# A nanobody at the surface of a flavin reductase

The surface covered by this nanobody belongs to a flavin reductase family protein from Hyphomicrobiales. It is a mixed landscape of helices, strands and a glycine-rich loop, with nonpolar and charged side chains lying close together.

Target: MSHNDIPRDDHRLTAAPVPAASSVTASTYRSAMAQVAAPVHIITTLCGDGRYGMTATAVCSVTDTPPRLLVCINRSSQSYERFLESRILAVNTVAANQQELAATFAGAGGVKDMTERFGQGRWDALETGAPILADAIASFDCRLVDSTRQSSHDVLFCEVIALKTTANVPPLLYFDRRFTSLTS

Starting nanobody: QVQLVETGGGLVQAGGSLRLSCAASGSTDSIFLMGWFRQAPGKEREFVATILWSDDNTYYADSVKGRFTISRDNGKNMVYLQMHSLKPEDTAIYYCAAIDADFFSSGDEFDYWGQGTQVTVSS

The two are predicted to dock like this:
Amino acid sequence: MSHNDIPRDDHRLTAAPVPAASSVTASTYRSAMAQVAAPVHIITTLCGDGRYGMTATAVCSVTDTPPRLLVCINRSSQSYERFLESRILAVNTVAANQQELAATFAGAGGVKDMTERFGQGRWDALETGAPILADAIASFDCRLVDSTRQSSHDVLFCEVIALKTTANVPPLLYFDRRFTSLTS
Amino acid sequence: QVQLVETGGGLVQAGGSLRLSCAASGSTDSIFLMGWFRQAPGKEREFVATILWSDDNTYYADSVKGRFTISRDNGKNMVYLQMHSLKPEDTAIYYCAAIDADFFSSGDEFDYWGQGTQVTVSS
Repeated sequence: MSHNDIPRDDHRLTAAPVPAASSVTASTYRSAMAQVAAPVHIITTLCGDGRYGMTATAVCSVTDTPPRLLVCINRSSQSYERFLESRILAVNTVAANQQELAATFAGAGGVKDMTERFGQGRWDALETGAPILADAIASFDCRLVDSTRQSSHDVLFCEVIALKTTANVPPLLYFDRRFTSLTS
Repeated sequence: QVQLVETGGGLVQAGGSLRLSCAASGSTDSIFLMGWFRQAPGKEREFVATILWSDDNTYYADSVKGRFTISRDNGKNMVYLQMHSLKPEDTAIYYCAAIDADFFSSGDEFDYWGQGTQVTVSS
């Protein structure tokens, strides 16, 4: 028996196609991410003479030098082009008692019309003109400074140029595919 | 992904009742919101009712409040629309729709639609 031909280790010839599609699917990924509790935000902008907004959880602080956050925006969103065109946005971190408003900006009640959405809740402005939700836990008024495409989403990097907070209000969370809050 | 199939449509006299059912299949544990829209001939599709999948909060168009009730059975992956006091103006194709909650930034668009079921209310 010849021992001369231990094959070069060529795992690509012996490997089945990468099983990631069978072991990590969009469905299993979403199920796992549903267990990662997240604050709920309403992301807003002013574009031309119109106000636009959508509920989101994909917000993360990047650095505080300078103050910068990121937001992931689905490129198929009705408001996607508005954020890129205006280059401003506000991140309004929703309080637990504002769940109904967050549901509205997520499509509850079938409300797609922005005039109707913004008719609910009270909205101010800080520096950019992006709508600032009164009594939100925090509102971050931002200028878009960079973006990168990641398949279905753009990651928008935003410099925080003004902000507002509300003391002593519990946050609205999304966990296990439901709205919830911190309790005492 | 998620597939939606409506049943229970039909012909009914004005003042009558009808119950629509929507069966969801596929990745149904990702549903945030389900509901019903309708489209009469020559008109745009309009909102009827929605229900949050996890906490029973319901939302109704003004034109159906007090007459229609949306409900869900998560064990059977079903959403129902119980319609009472039907009027000729309720005649339309009724569509089941759903929003998937697993996107990290909501598109705020209904992602999934059924094929529709006809409801006809005779005078």

Nothing here was measured: the structures were modelled, and each variant was judged by its predicted interface. Residues are numbered sequentially along each chain, not by an antibody scheme, and substitutions always refer to the binder.

At the start, the binder's CDR1 lay against target Ala106, Tyr174 and Phe179, its CDR2 reached from Glu100 to Arg178, and its CDR3 ran from Tyr29 past Thr55 to Lys112. This design served as the current lead until a variant surpassed it.

## F32M/F104Y

The predicted effect of F32M/F104Y was negative. In CDR1, Phe32 had packed against target Ala106, Tyr174 and Phe179, whereas methionine held only Ala106, suggesting that a flexible chain replaced the ring poorly. In CDR3, Tyr104 stayed against target Met33 and Ala58 but left Tyr29. Binder Asp29 also lost its salt bridge to target Arg177.

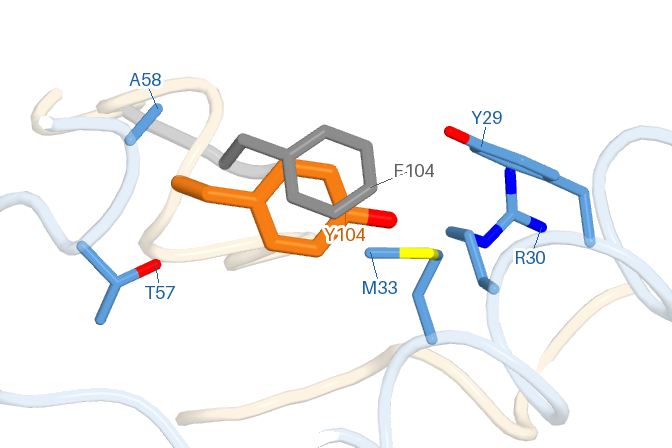
F104Y near target Tyr29, Met33, Thr57 and Ala58, with the old side chain gray, the new one orange and target residues blue. Each close-up shows one of several predicted models, with close polar atoms joined by dashes; the text follows the consensus of the predictions, so the two can differ.

## S54N/D102F

S54N/D102F was computed to be favorable and became the current lead. Asn54 in CDR2 reproduced serine's contacts with target Arg177 and Arg178. In CDR3, Asp102 had lacked a steady partner, but phenylalanine packed against the target helix at Tyr29 and Arg30. That added nonpolar contact is a plausible source of the gain, although neither substitution was tried alone.

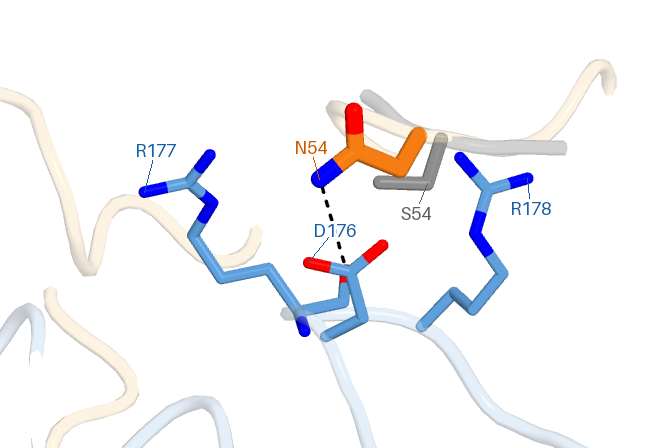
S54N beside target Asp176, Arg177 and Arg178.

## N54D/Y59L

For N54D/Y59L, the predicted effect was strongly negative. Asp54 gave up asparagine's hydrogen bonds and only grazed target Arg177 and Arg178. Despite the positive charges nearby, a carboxylate cannot donate a hydrogen bond to a backbone carbonyl, which may explain the retreat. Leu59, also in CDR2, preserved tyrosine's packing but had no hydroxyl to bond with target Glu100.

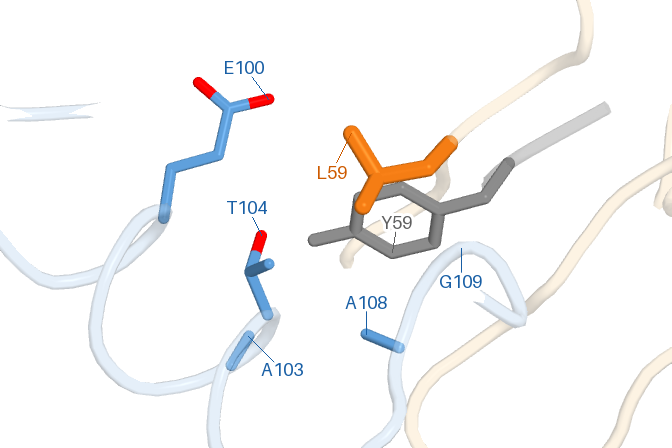
Y59L among target Glu100, Ala103, Ala108 and Gly109.

## F32I/T50S

F32I/T50S was computed to be unfavorable. Ile32 retained target Tyr174 but lost Ala106 and Phe179, so a branched side chain apparently could not span this patch either. In CDR2, Ser50 bonded to the backbone of target Ala108, where threonine had used Gly109. Farther away, binder Asp108 lost its salt bridge with target Arg117.

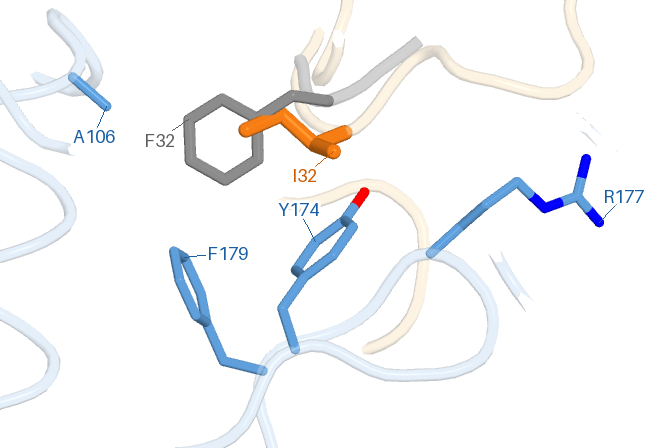
F32I with target Ala106, Tyr174, Arg177 and Phe179.

## D29S/E109T

The prediction for D29S/E109T was essentially neutral, and the current lead stayed. Ser29 in CDR1 kept aspartate's hydrogen bonds to target Ser31 and Arg177. Thr109 in CDR3 surrendered glutamate's salt bridge with target Lys112, while binder Thr28 and Trp53 picked up contacts with target Arg177. Either that salt bridge mattered little or the gains offset it.

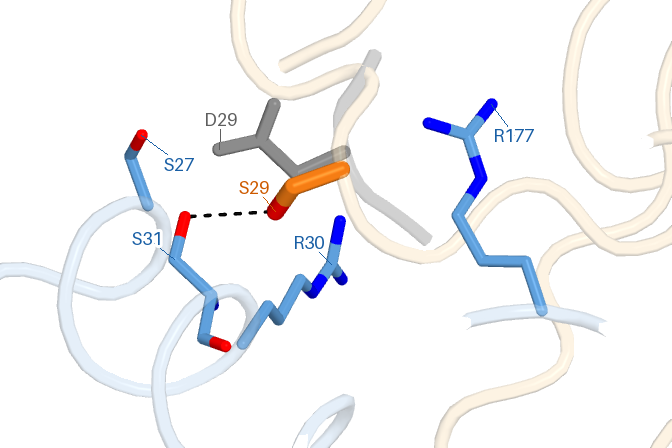
D29S near target Ser27, Arg30, Ser31 and Arg177.

## D100S/F104L

D100S/F104L had a positive predicted effect and took over as the current lead. Binder Phe104 had by now shifted onto target Thr55, Ala106 and Tyr174. Leucine nestled among Val40, Thr55, Ala56, Thr57, Tyr174 and Phe179, perhaps because its smaller, branched shape fitted this largely nonpolar site better. Ser100, also in CDR3, dropped aspartate's salt bridge to target Arg30, but binder Asp29 took up that partner.

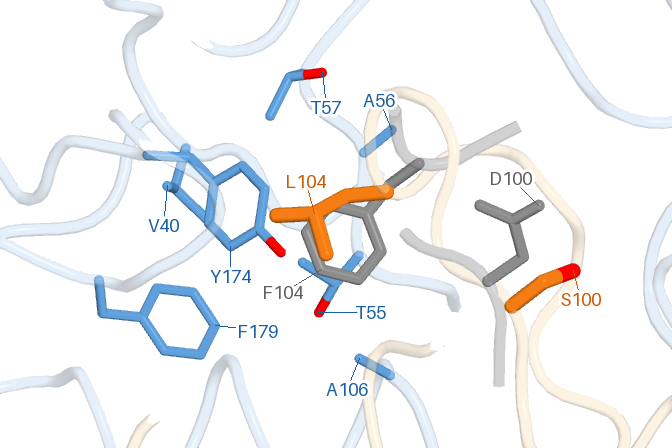
F104L and D100S, with target Val40, Thr55, Ala56, Thr57, Tyr174 and Phe179.

## I99W/S105H

The CDR3 pair I99W/S105H was computed to be highly unfavorable. Trp99 packed on target Ala106, where isoleucine had rested on Gly107. His105 packed and hydrogen bonded with target His153, which serine had reached through its backbone. Meanwhile, the bonds from binder Thr50 to target Gly109 and from binder Ser106 to target Asn74 disappeared. The extra bulk may have displaced its neighbors.

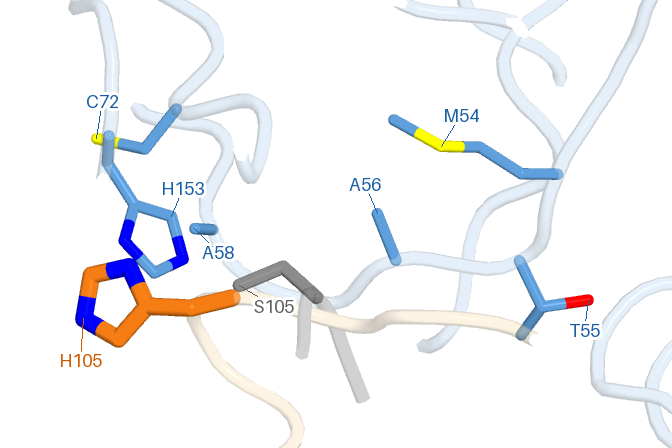
S105H near target Met54, Thr55, Cys72 and His153.

## Y59N/F102Y

With Y59N/F102Y, the prediction hardly moved, so neither substitution was kept. Asn59 lost target Glu100 and Ala108, retaining only Gly109. Tyr102 traded packing on target Arg30 for Met33 and added a hydrogen bond to Tyr29. A gain at one site could have masked a loss at the other.

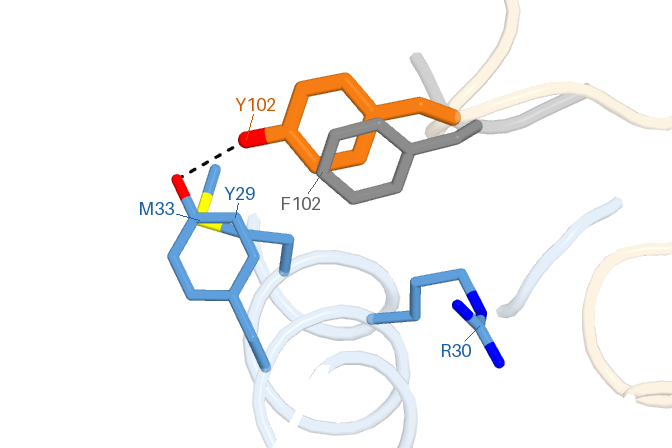
F102Y against target Tyr29, Arg30 and Met33.

## L33F/S105D

The predicted effect was negative for L33F/S105D. Phe33 in CDR1 extended leucine's contact with target Ala108 to Ala103, and Asp105 bonded to target His153 through its side chain. However, binder Phe32 let go of target Ala106, and binder Leu104 left target Ala56. The new contacts seem to have come at the expense of established packing.

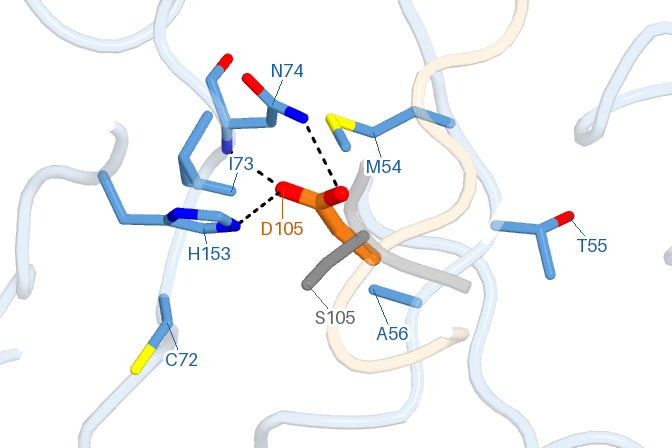
S105D with target Thr55, Ala56, Asn74 and His153.

## S106G/E109Y

S106G/E109Y was computed to be favorable, making it the current lead. Gly106 in CDR3 lost serine's backbone hydrogen bond to target Asn74, and Tyr109 replaced the salt bridge to target Lys112 with packing, for which lysine's long hydrocarbon stem is well suited. Binder Asp108 moved off target Ala106, settled against Met54 and made a backbone hydrogen bond to Arg117. Glycine's flexibility may have allowed this rearrangement.

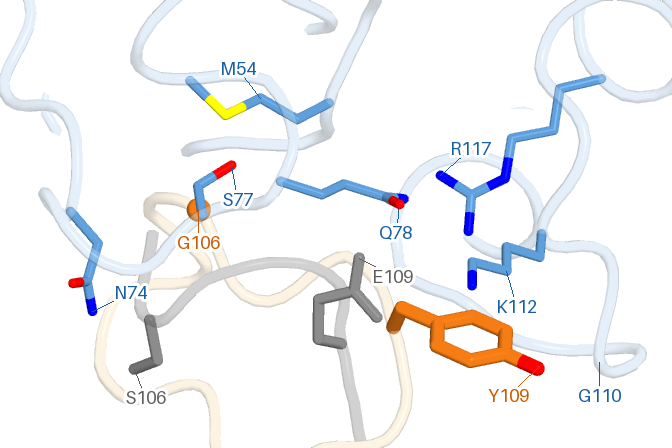
E109Y and S106G, with target Met54, Asn74, Gln78, Lys112 and Arg117.

## F32Q/D55W

F32Q/D55W came out as unfavorable in the computation. Trp55 in CDR2 packed on target Gln99, Arg178 and Phe179, where aspartate had merely brushed Arg178. Polar Gln32, however, abandoned phenylalanine's patch apart from a glancing contact with target Tyr174. The new packing apparently could not make up for that loss.

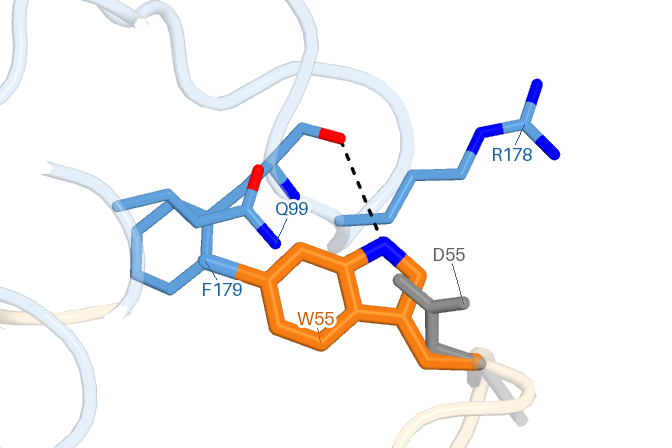
D55W beside target Gln99, Arg178 and Phe179.

## L52F/Y109G

A negative effect was predicted for L52F/Y109G. Phe52 in CDR2 kept leucine's contact with target Phe179 and also reached Ala103. Gly109 had no side chain to lay against target Lys112 and found no other steady partner. This is the more visible cost, though crowding by the new ring cannot be excluded.

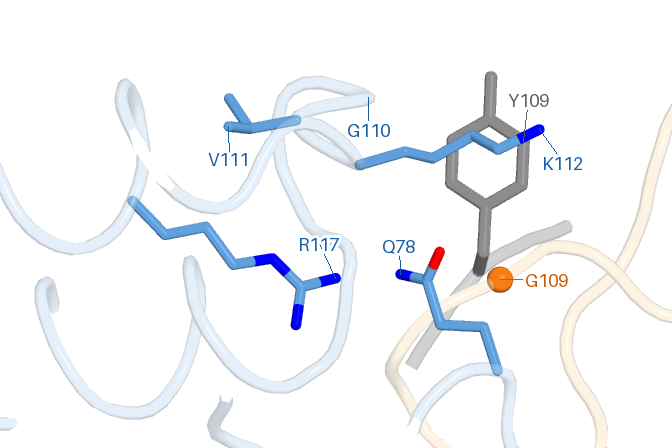
Y109G near target Gly110, Val111, Lys112 and Arg117.

## L33H/F103V

L33H/F103V was computed to be unfavorable. His33 packed on target Ala108 as leucine had. In CDR3, Phe103 had touched target Met33 and made a backbone hydrogen bond to Thr57, while valine only skimmed Thr57. The ring may therefore have helped hold this stretch of backbone in place.

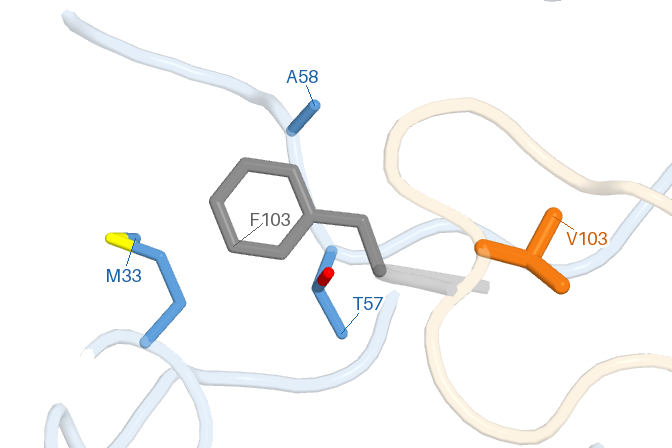
F103V with target Met33, Thr57 and Ala58.

## D29Y/D108Q

The predicted effect of D29Y/D108Q was sharply negative. Tyr29 packed on target Ser27 and Arg177 but forfeited aspartate's salt bridges to Arg30 and Arg177. Gln108 lost target Met54 and Arg117, and nearby binder Ile99 and Phe103 also shed contacts. Since serine had been tolerated at binder position 29 in an earlier design, lost charge there may not be the whole explanation, and disruption of CDR3 probably contributed.

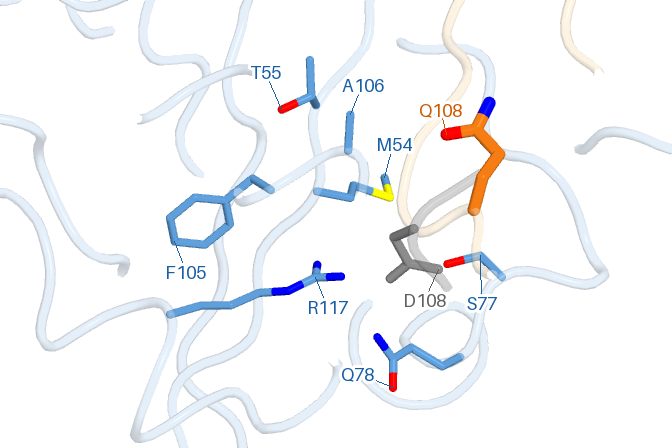
D108Q among target Met54, Thr55, Ala106 and Arg117.

## L33F/Y59T

For L33F/Y59T, the computed effect was unfavorable. Phe33 again added target Ala103 to its packing. Thr59 touched only target Gly109, losing Ala108 and Glu100. Threonine has a hydroxyl, but presumably lacked the reach to deliver it to the glutamate as tyrosine did.

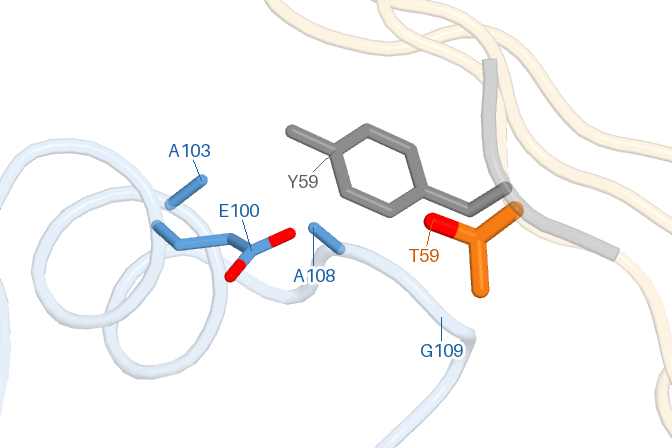
Y59T near target Glu100, Ala103, Ala108 and Gly109.

## Y109T/F110A

Y109T/F110A had a large negative predicted effect. Thr109 lost the packing on target Lys112, and binder Asp108 came away from target Met54 and Arg117. Phe110 had only grazed target Gly107 and Gly110, so alanine's lack of contact explains little directly. The ring may have supported CDR3 from within, which would fit the much milder result when Thr109 appeared earlier with Phe110 intact.

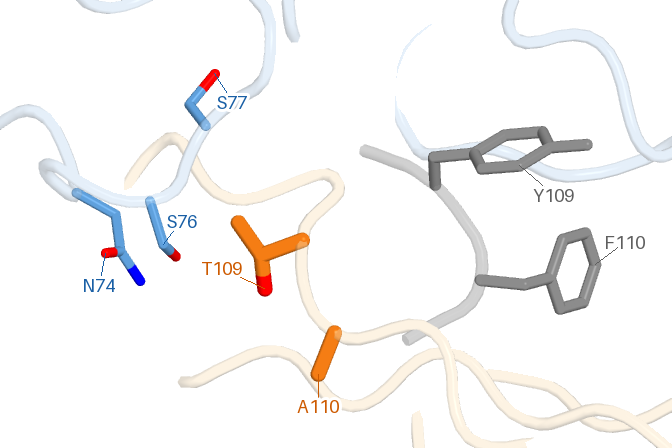
Y109T and F110A near target Asn74, Ser76 and Ser77, with the old binder laid onto the new pose.

## N54Q/D108K

N54Q/D108K was computed to be unfavorable. Gln54 kept the packing on target Arg177 and added a hydrogen bond to Arg178. Lys108 left target Met54 and Arg117 for Ser76. A longer, positively charged side chain probably sat poorly beside that arginine.

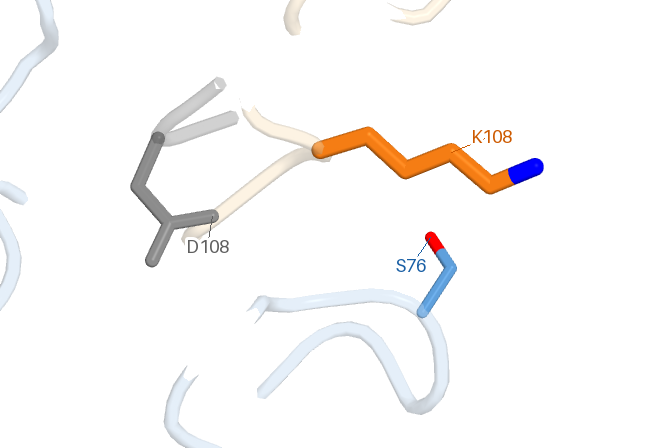
D108K beside target Ser76, with the old binder laid onto the new pose.

## What this surface asks of a binder

The best design overall carried S54N/D102F, D100S/F104L and S106G/E109Y. Its predicted interface was confident and far better than that of the starting nanobody.

Final nanobody: QVQLVETGGGLVQAGGSLRLSCAASGSTDSIFLMGWFRQAPGKEREFVATILWNDDNTYYADSVKGRFTISRDNGKNMVYLQMHSLKPEDTAIYYCAAISAFFLSGGDYFDYWGQGTQVTVSS

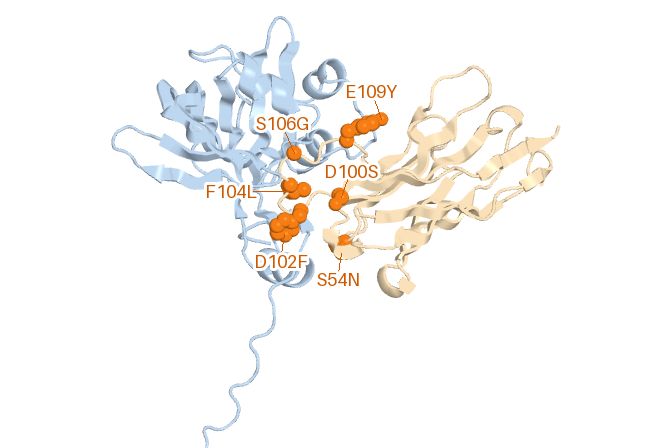
The final complex, with the target pale blue, the binder pale orange and side chains that differ from the start as orange spheres.

Because substitutions came in pairs, the preferences at single positions remain inferences. The predictions favored a nonpolar center, with binder Phe32 across target Ala106, Tyr174 and Phe179, and a compact Leu104 sharing those aromatic partners. They also favored rings at binder positions 102 and 103, against the helix bearing target Met33.

Around that center, they favored binder Tyr59 reaching target Glu100, a small polar residue such as Asp29 near target Arg177, and a neutral Asn54 beside the same arginine. In CDR3, the preferred arrangement combined Gly106, a short acidic Asp108 near target Met54 and Arg117, and Tyr109 along target Lys112, with Phe110 retained.

The predictions argued against replacing Phe32 or Asp108 in the binder, enlarging positions 99 and 105 together, or trimming the rings at 103, 109 and 110. On this surface, they tended to reward new packing only when the nonpolar contacts already in place survived or were replaced.